A nanobody against the divalent-cation tolerance protein CutA

The surface covered by this nanobody lies on CutA from a Planctomycetaceae bacterium. It comprises the end of a helix, the loop that follows it, and neighbouring strands bearing aromatic and acidic side chains. Every structure here is a prediction, and each effect comes from comparing computed models rather than from measurement.

Target sequence, possibly one domain of the protein: MSNSPELVIAITTVDTAERAEELAAELIRRRLAACVQIDGPITSHYVWEGKAERSAEWRLSIKSTEARLEDLQRAAHDQHPYSLPQWIVIRPADASAAYAEWVEQAVRPDPGISP

Starting binder sequence: QVQLVESGGGLVQAGDSLRLSCAASGRISSNYAMAWFRQAPGKEREFVAAINLLDGFTYYADSVRGRFTISKDNAKNTVNLRMNSLKSEDTAIYYCAALLLRPRRKKAEPDNIDYWGQGTQVTVSS

The predicted pose of the binder on its target:
Amino acid sequence: MSNSPELVIAITTVDTAERAEELAAELIRRRLAACVQIDGPITSHYVWEGKAERSAEWRLSIKSTEARLEDLQRAAHDQHPYSLPQWIVIRPADASAAYAEWVEQAVRPDPGISP
Amino acid sequence: QVQLVESGGGLVQAGDSLRLSCAASGRISSNYAMAWFRQAPGKEREFVAAINLLDGFTYYADSVRGRFTISKDNAKNTVNLRMNSLKSEDTAIYYCAALLLRPRRKKAEPDNIDYWGQGTQVTVSS
């Protein structure tokens, strides 16, 4: 017996608030996400190729489903400003049934509108 | 350290297909993106297509989407651009380009490239 939630949360960051808003709006418009929460500015600290770096970013928390994940990732990467975007998928251990159902319905493709 | 050499350019007629190849003389690792740009006479160099060697995603300028296909041949360390349904406005010098993928680094743009090829001429007669 298996009862796994369909809900996924994808995390990415972009370099400006404007780009965060544009990406969020596009994902919602295409019904690839039910909700996109934007945090920012946040400070990112990291080391890359031996160099310590620090930058301001805007984080998107994208609520969607396993069924839409492949199309979501493609769309997000196509629009993303970075050559190597952060993309982390979190699969929650649990979510309220009402919320999970709302997400699933919000990301169903429109049957009569787009390919 | 890395040299990029384009080949496959030439004179063709509108509606024809061409295949460009870009060979790297050094090693291009999976942490690079490879791209094609073009420059028509009197115009700025513009993006055509790119492939991210790390995840395989491809990107196209709107003017070529659906007509051009970028692909990688891992065995030959080459990147190819298949150009179908060529139009006179596709006439340009086509340049191969490479950039190291880094977090927060922008995607391929003319001022954001690590290595350029010398270019190959494509001429589409109407």

Residues are numbered sequentially along each chain, without an antibody numbering scheme. At the outset, the binder's CDR2 lies against the target helix around His77 and Asp78, while CDR3 follows the target loop from His80 to Leu84 and reaches Tyr46, Trp48 and Glu57 on the strands. Replacements are always in the binder.

1. With the starting design as the baseline, Asp55→Thr/Lys107→Arg lowers predicted affinity. Position 55 in CDR2 makes no lasting contact in either form. In CDR3, Lys107 hydrogen-bonds to the target backbone at His77, Asp78 and His80, whereas arginine keeps only the Asp78 bond; both retain a main-chain bond with target Pro81. Giving up bonds with nothing in return may explain the loss, and the mutant is set aside.

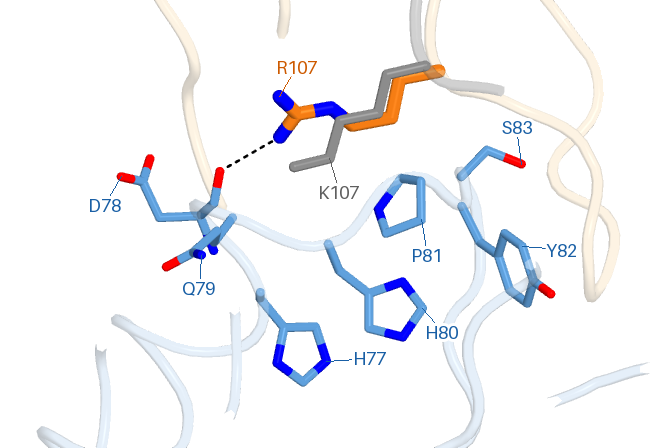
Lys107→Arg beside target His77 to Ser83, with the old side chain gray, the new one orange and target residues blue. Each close-up shows one of several predicted models, with close polar atoms joined by dashes; some don't hold up in repeat predictions, and the text doesn't count them.

2. Consider Leu101→Met/Lys107→Leu. Relative to the starting design, predicted affinity is raised. Methionine rests on target Ser83 as leucine did. Leu107 gives up lysine's side-chain hydrogen bonds but keeps the main-chain bond to target Pro81 and packs against Tyr82 and Ser83. Binder Tyr59, Tyr60 and Arg65 also gain contacts. Nonpolar packing may suit this loop better than a buried charge, although neither replacement is tested alone. Both are carried forward.

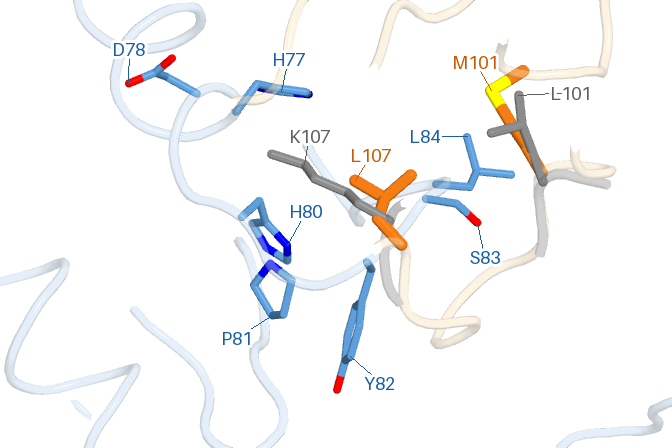
Leu101→Met/Lys107→Leu with target His77, Asp78 and His80 to Leu84.

3. With Arg102→Pro/Lys106→Arg introduced, predicted affinity falls far below that of the best design so far. Arg102 had lain against target Trp48, paired with Glu49 and hydrogen-bonded to Ser83 through its backbone, while Lys106 paired with target Asp15. The mutant cannot be placed reliably, so its contacts are unknown. Proline lacks both the charge and the backbone NH of arginine, making it a plausible cause.

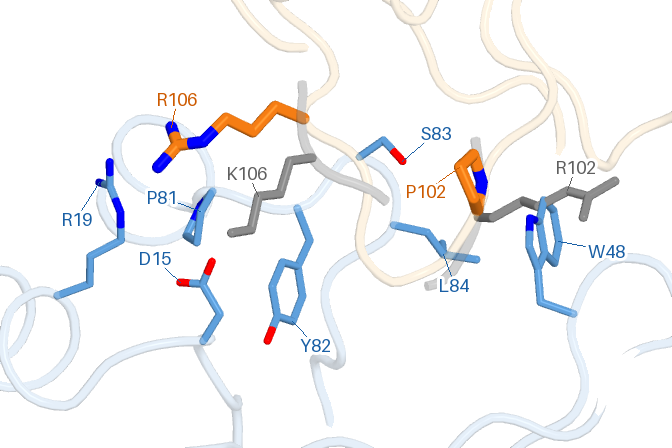
Arg102→Pro/Lys106→Arg with target Asp15, Arg19, Trp48 and Pro81 to Leu84.

4. For Thr58→Asn/Arg102→Thr, predicted affinity is much lower than for the best design so far, again with no dependable binding geometry. Thr58 in CDR2 had only grazed target His77 and Asp78. Threonine at 102 is probably too short to cover target Trp48 and has no charge to offer Glu49. The shared loss of Arg102 in this mutant and the last suggests, without proving, that it anchors CDR3.

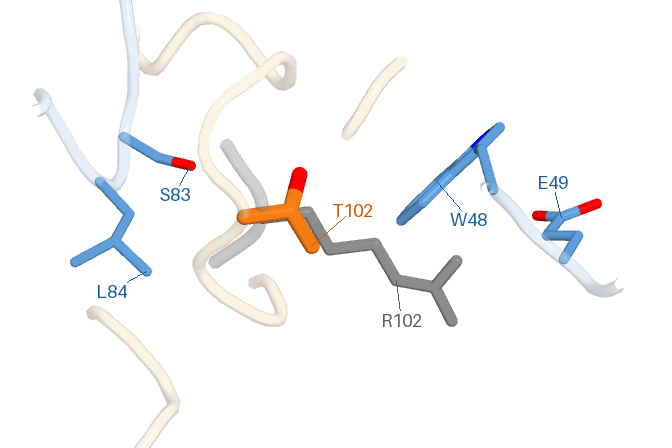
Arg102→Thr with target Trp48, Glu49, Ser83 and Leu84.

5. Against the best design so far, Asn52→Arg sharply lowers predicted affinity. Asn52 in CDR2 has no stable contact, and the arginine only brushes target His77, Ser83 and Pro85. The contacts recently gained by binder Tyr59, Tyr60 and Arg65 disappear. In this setting, the long side chain seems to disturb its neighbours without finding partners of its own.

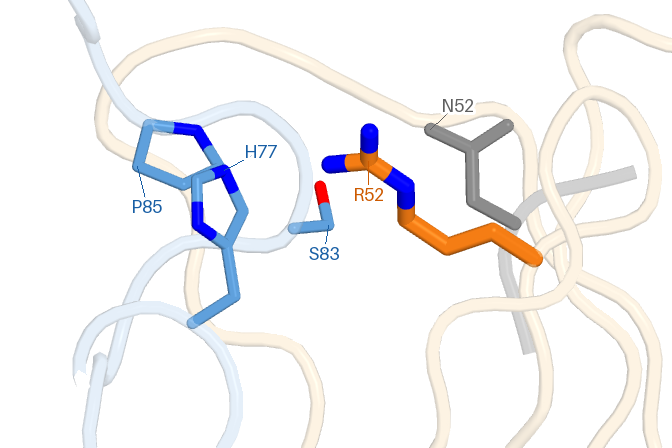
Asn52→Arg with target His77, Ser83 and Pro85.

6. Consider Arg104→Tyr. Relative to the best design so far, predicted affinity is greatly lowered. This CDR3 arginine packs against target Tyr46, Glu57 and Tyr82 and forms a salt bridge with Glu57. Tyrosine still meets Tyr46 and Glu57 but loses the salt bridge and the Tyr82 contact. A flexible cation appears to suit this aromatic, acidic patch better than a neutral ring.

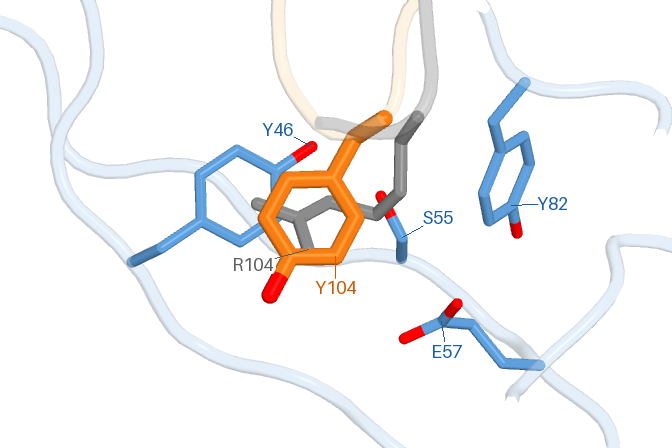
Arg104→Tyr with target Tyr46, Ser55, Glu57 and Tyr82.

7. With Met101→Ser/Pro103→Phe introduced, predicted affinity drops steeply from the best design so far, and the binder's position becomes uncertain. Met101 had packed on target Ser83, and Pro103 on Leu84. Serine offers less packing surface, while phenylalanine adds bulk and removes a restraint on the CDR3 backbone. Either could be responsible.

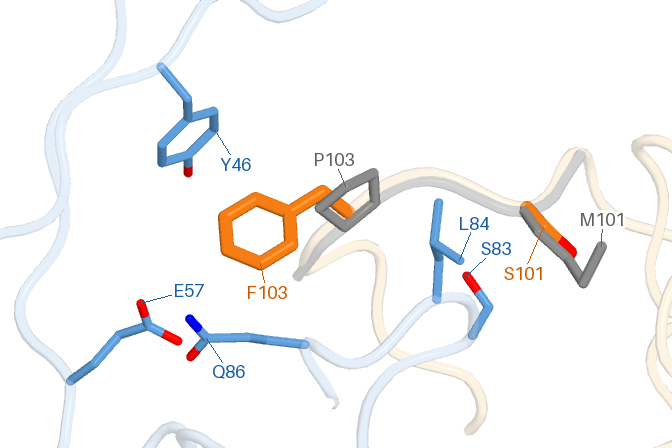
Met101→Ser/Pro103→Phe with target Tyr46, Glu57, Ser83, Leu84 and Gln86.

8. For Thr58→Ser/Ile113→Tyr, predicted affinity is higher than for the best design so far. Serine, like threonine, only skims target His77 and Asp78, and position 113 in CDR3 has no persistent target contact before or after. The contacts do not explain the gain. Both replacements are kept.

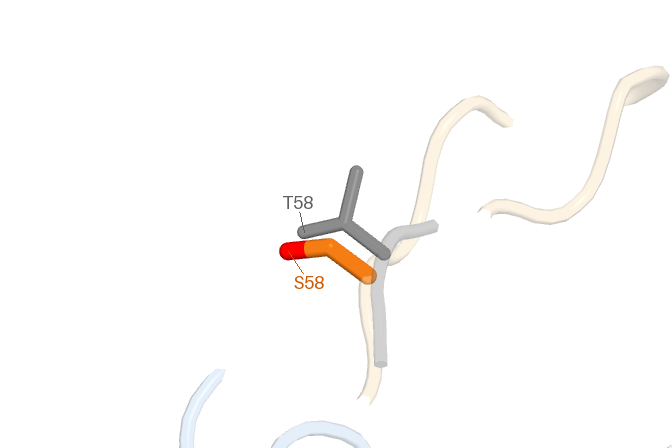
Thr58→Ser, with no target residue near enough to be drawn.

9. With this new best design as the baseline, Asn52→Arg raises predicted affinity and is carried forward. Where asparagine had no steady partner, arginine now hydrogen-bonds to the target backbone at His77, His80 and Tyr82 and packs on Ser83 and Pro85. Backbone carbonyls at the end of a helix are natural partners for a positive group. CDR2 contacts also shift toward target Asp78 and Gln79. The replacement is the same as in mutant 5, so Ser58, Tyr113 or both evidently allow the arginine to settle.

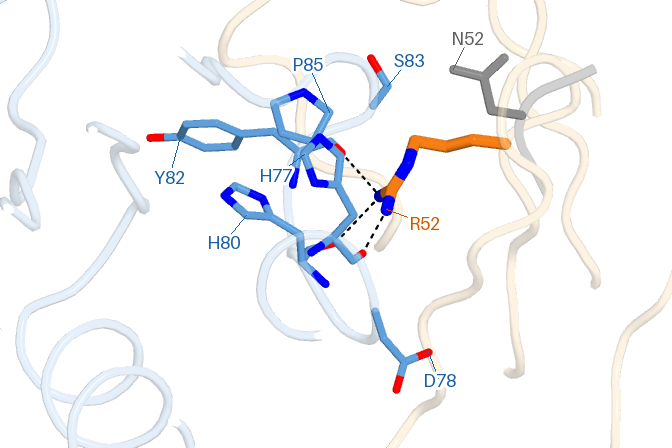
Asn52→Arg with target His77, Asp78, His80, Tyr82, Ser83 and Pro85.

10. Consider Asp55→Thr/Leu100→Thr. Relative to the best design so far, predicted affinity is essentially unchanged, and neither is adopted. Position 55 loses a faint contact with target His77, and position 100 in CDR3 remains marginal to Ser83. Binder Ser58 and Tyr60 lose their hydrogen bonds to target Gln79, which suggests that those bonds contribute little.

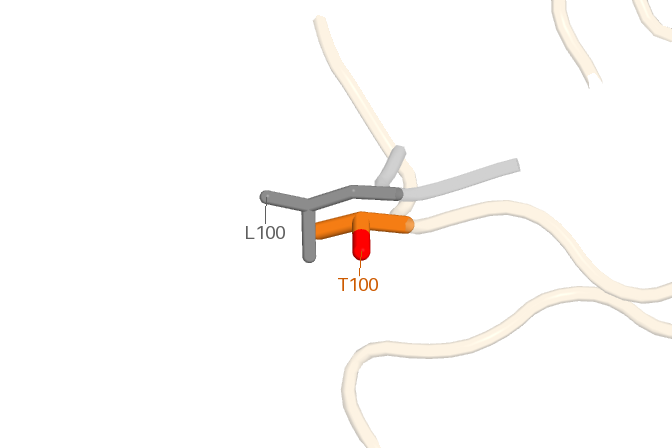
Leu100→Thr, with no target residue within drawing distance.

11. With Ser58→Thr/Leu107→Ile introduced, predicted affinity falls well below the best design so far. Position 58 loses its main-chain bond with target Gln79. Isoleucine keeps the bond to target Pro81 and the Ser83 contact, but no longer packs on Pro81 or Tyr82. Binder Arg52 loses two hydrogen bonds and its Pro85 contact, and a regained salt bridge between binder Arg104 and target Glu57 does not compensate. Branching close to the backbone may fit poorly at either replaced position.

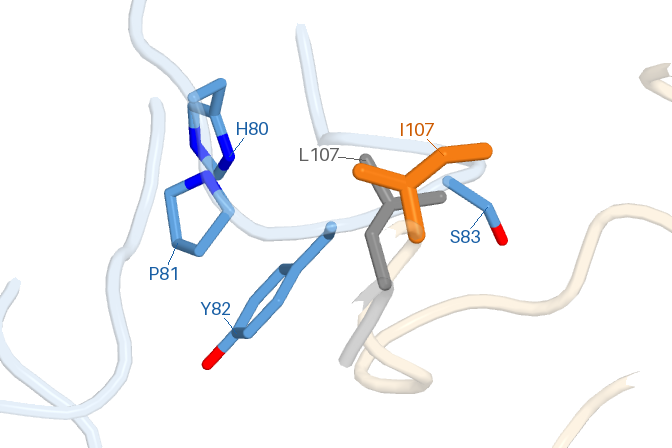
Leu107→Ile with target His80, Pro81, Tyr82 and Ser83.

12. For Leu100→Arg/Arg105→Lys, predicted affinity is similar to that of the best design so far, which is retained. Position 100 still hardly meets target Ser83. Lys105 in CDR3 loses arginine's packing on target Trp48 and its salt bridge with Glu53, but preserves both backbone hydrogen bonds to Ser83. The main chain may therefore matter most at 105.

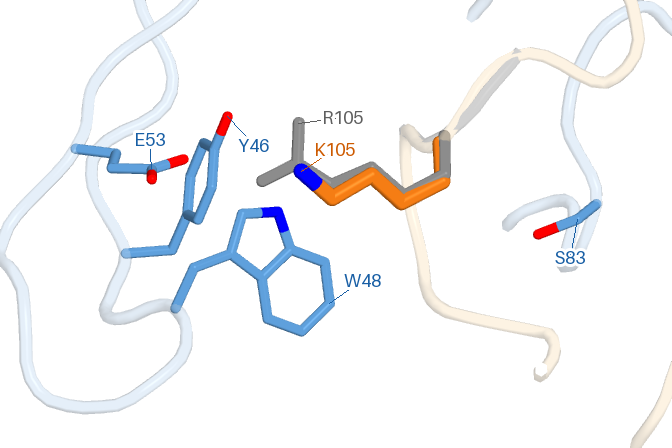
Arg105→Lys with target Tyr46, Trp48, Glu53 and Ser83.

13. Against the best design so far, Leu99→Arg/Pro103→Val greatly lowers predicted affinity and leaves no trustworthy model of the complex. Leu99 had packed on target Ser83, and Pro103 on Leu84. Arginine brings a charge to a packing position, and valine lacks proline's ring. Loss of the proline is shared with mutant 7, though it is isolated in neither.

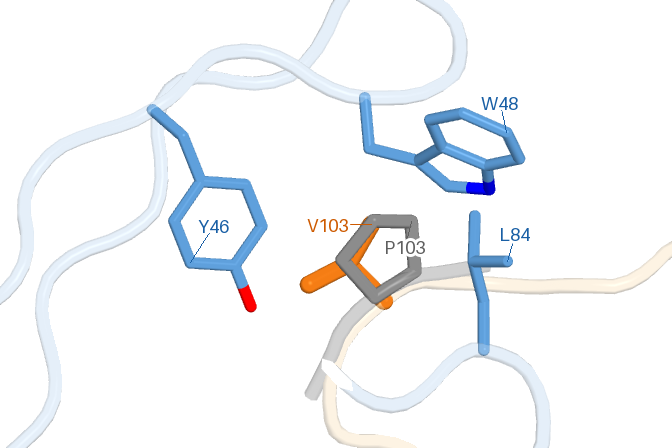
Pro103→Val with target Tyr46, Trp48 and Leu84.

14. Consider Phe57→Ser/Lys106→Leu. Relative to the best design so far, predicted affinity is raised, and both are kept. Phe57 had covered target Arg74, His77 and Asp78, whereas serine touches only His77; the backbone of binder Ser58 now bonds to Asp78 instead of Gln79. Leu106 trades a salt bridge with target Asp15 for packing on Pro81, while staying against Tyr82. A nonpolar side chain plausibly suits these two rings, but the credit cannot be divided.

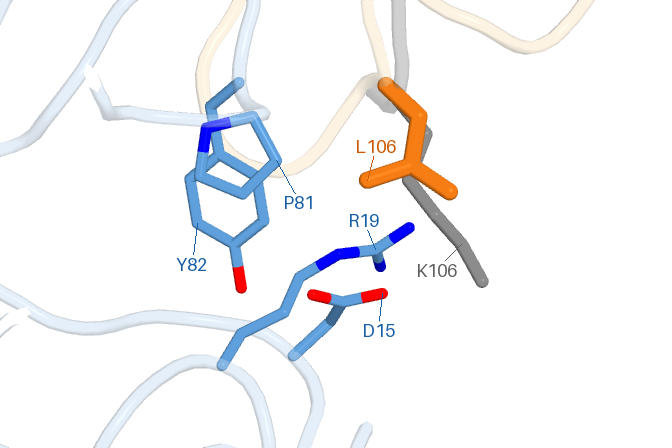
Lys106→Leu with target Asp15, Arg19, Pro81 and Tyr82.

15. With Asp55→Thr introduced alone, predicted affinity holds steady, and the best design so far stands. Only a glancing contact with target His77 is lost. This apparent indifference points to Arg107 as the likelier cause of the decline in mutant 1.

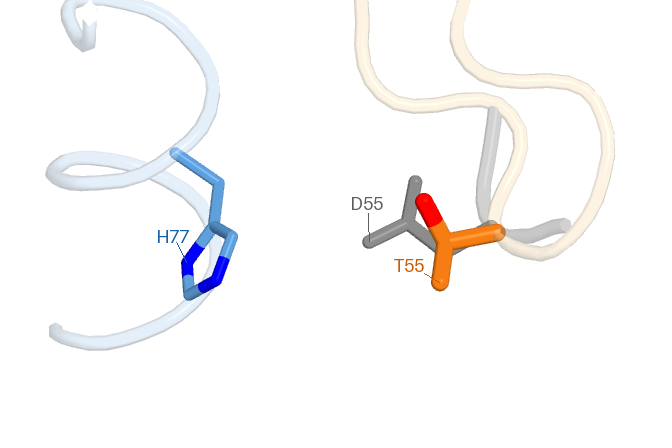
Asp55→Thr beside target His77.

16. For Tyr59→Phe/Leu106→Pro, predicted affinity is lower than for the best design so far. Phenylalanine in CDR2 keeps tyrosine's packing on target Gln79, His80 and Pro81. Proline makes only slight contact with target Asp15, Pro81 and Tyr82, where leucine had packed against the last two. Weaker packing at 106 is the more visible explanation, though the missing hydroxyl at 59 may also count.

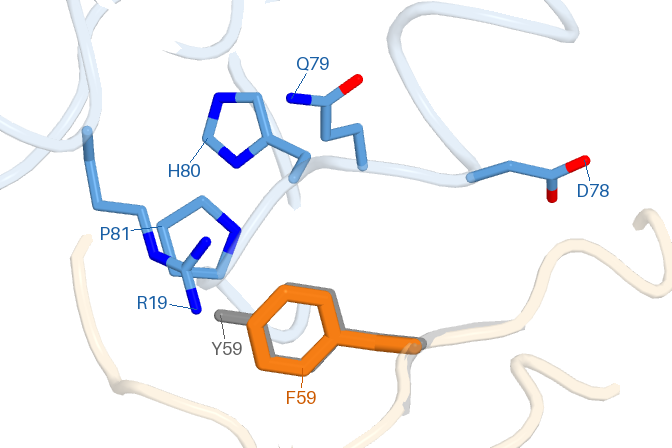
Tyr59→Phe with target Arg19 and Asp78 to Pro81.

17. With the best design so far as the baseline, Ser58→Thr/Arg105→Lys leaves predicted affinity about level and is not adopted. Thr58 preserves the backbone bond to target Asp78. Lys105 keeps the contacts with target Trp48 and Ser83, losing only the Glu53 salt bridge. Threonine's tolerance here casts suspicion on Ile107 in mutant 11, although CDR2 has changed since then.

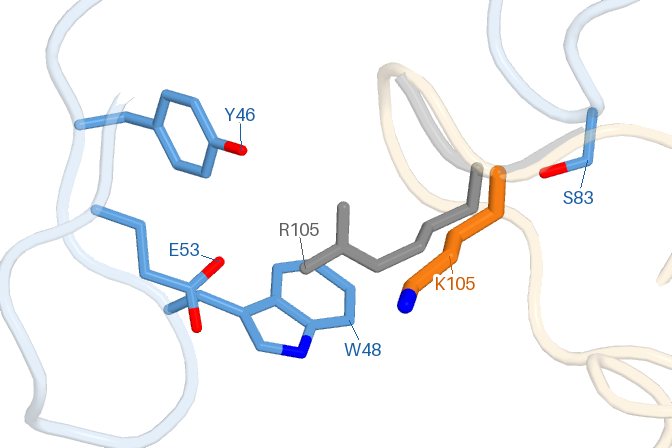
Arg105→Lys with target Tyr46, Trp48, Glu53 and Ser83.

18. Consider Ser58→Met/Pro103→Leu. Relative to the best design so far, predicted affinity is markedly lowered. Met58 still bonds to target Asp78 through its backbone and Leu103 still meets Leu84, but binder Arg105 leaves target Trp48. That contact seemed dispensable in mutant 12, so the contacts explain little. A CDR3 distorted by the loss of proline is one possibility, and crowding by methionine another.

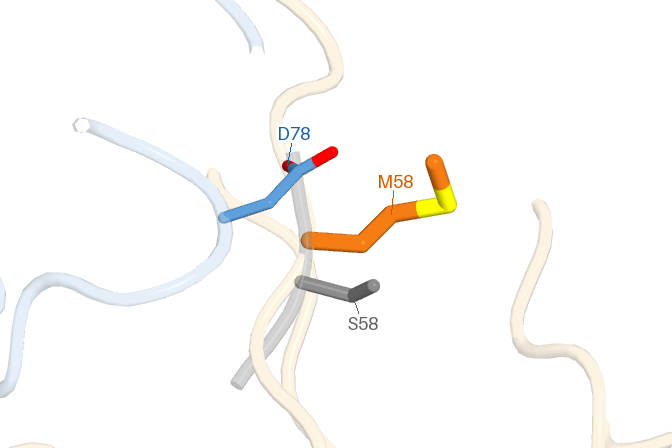
Ser58→Met beside target Asp78.

The best design overall is mutant 14, which carries Asn52→Arg/Phe57→Ser/Thr58→Ser/Leu101→Met/Lys106→Leu/Lys107→Leu/Ile113→Tyr. Its interface is modelled with confidence, and its predicted affinity is far above that of the start.

Final binder sequence: QVQLVESGGGLVQAGDSLRLSCAASGRISSNYAMAWFRQAPGKEREFVAAIRLLDGSSYYADSVRGRFTISKDNAKNTVNLRMNSLKSEDTAIYYCAALLMRPRRLLAEPDNYDYWGQGTQVTVSS

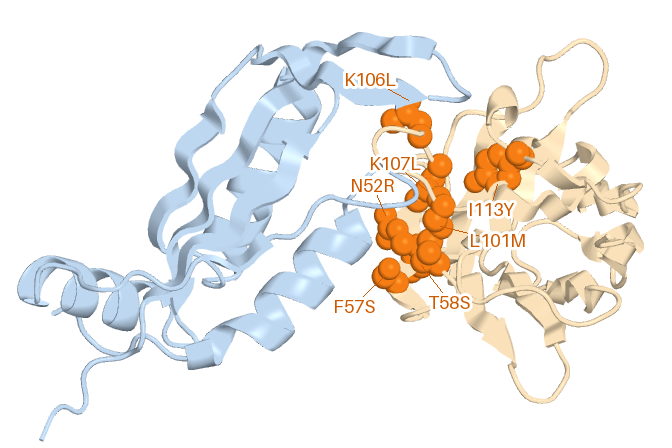
The whole final complex, with the target pale blue, the binder pale orange and side chains that differ from the start as orange spheres.

The predictions favor a binder that grips the target loop from His80 to Pro85 with both backbone bonds and nonpolar packing. Binder positions 105 and 107 pair main chain to main chain with target Ser83 and Pro81. Leucines at 106 and 107 cover target Pro81 and Tyr82, Leu99 and Met101 rest on Ser83, and Pro103 meets Leu84. Toward the strands, the models prefer arginine at 102, against target Trp48, and at 104, among Tyr46, Glu57 and Tyr82. In CDR2 they favor small residues at 57 and 58, an aromatic ring at 59, and an arginine at 52 that bonds to the target backbone, provided the surrounding sequence accommodates it.

Positions 55 and 100 appear permissive, and 105 accepts lysine. The predictions argue against replacing Arg102, Pro103 or Arg104, and against proline at 106 or arginine or isoleucine at 107, although of these only the replacement of Arg104 is tested alone.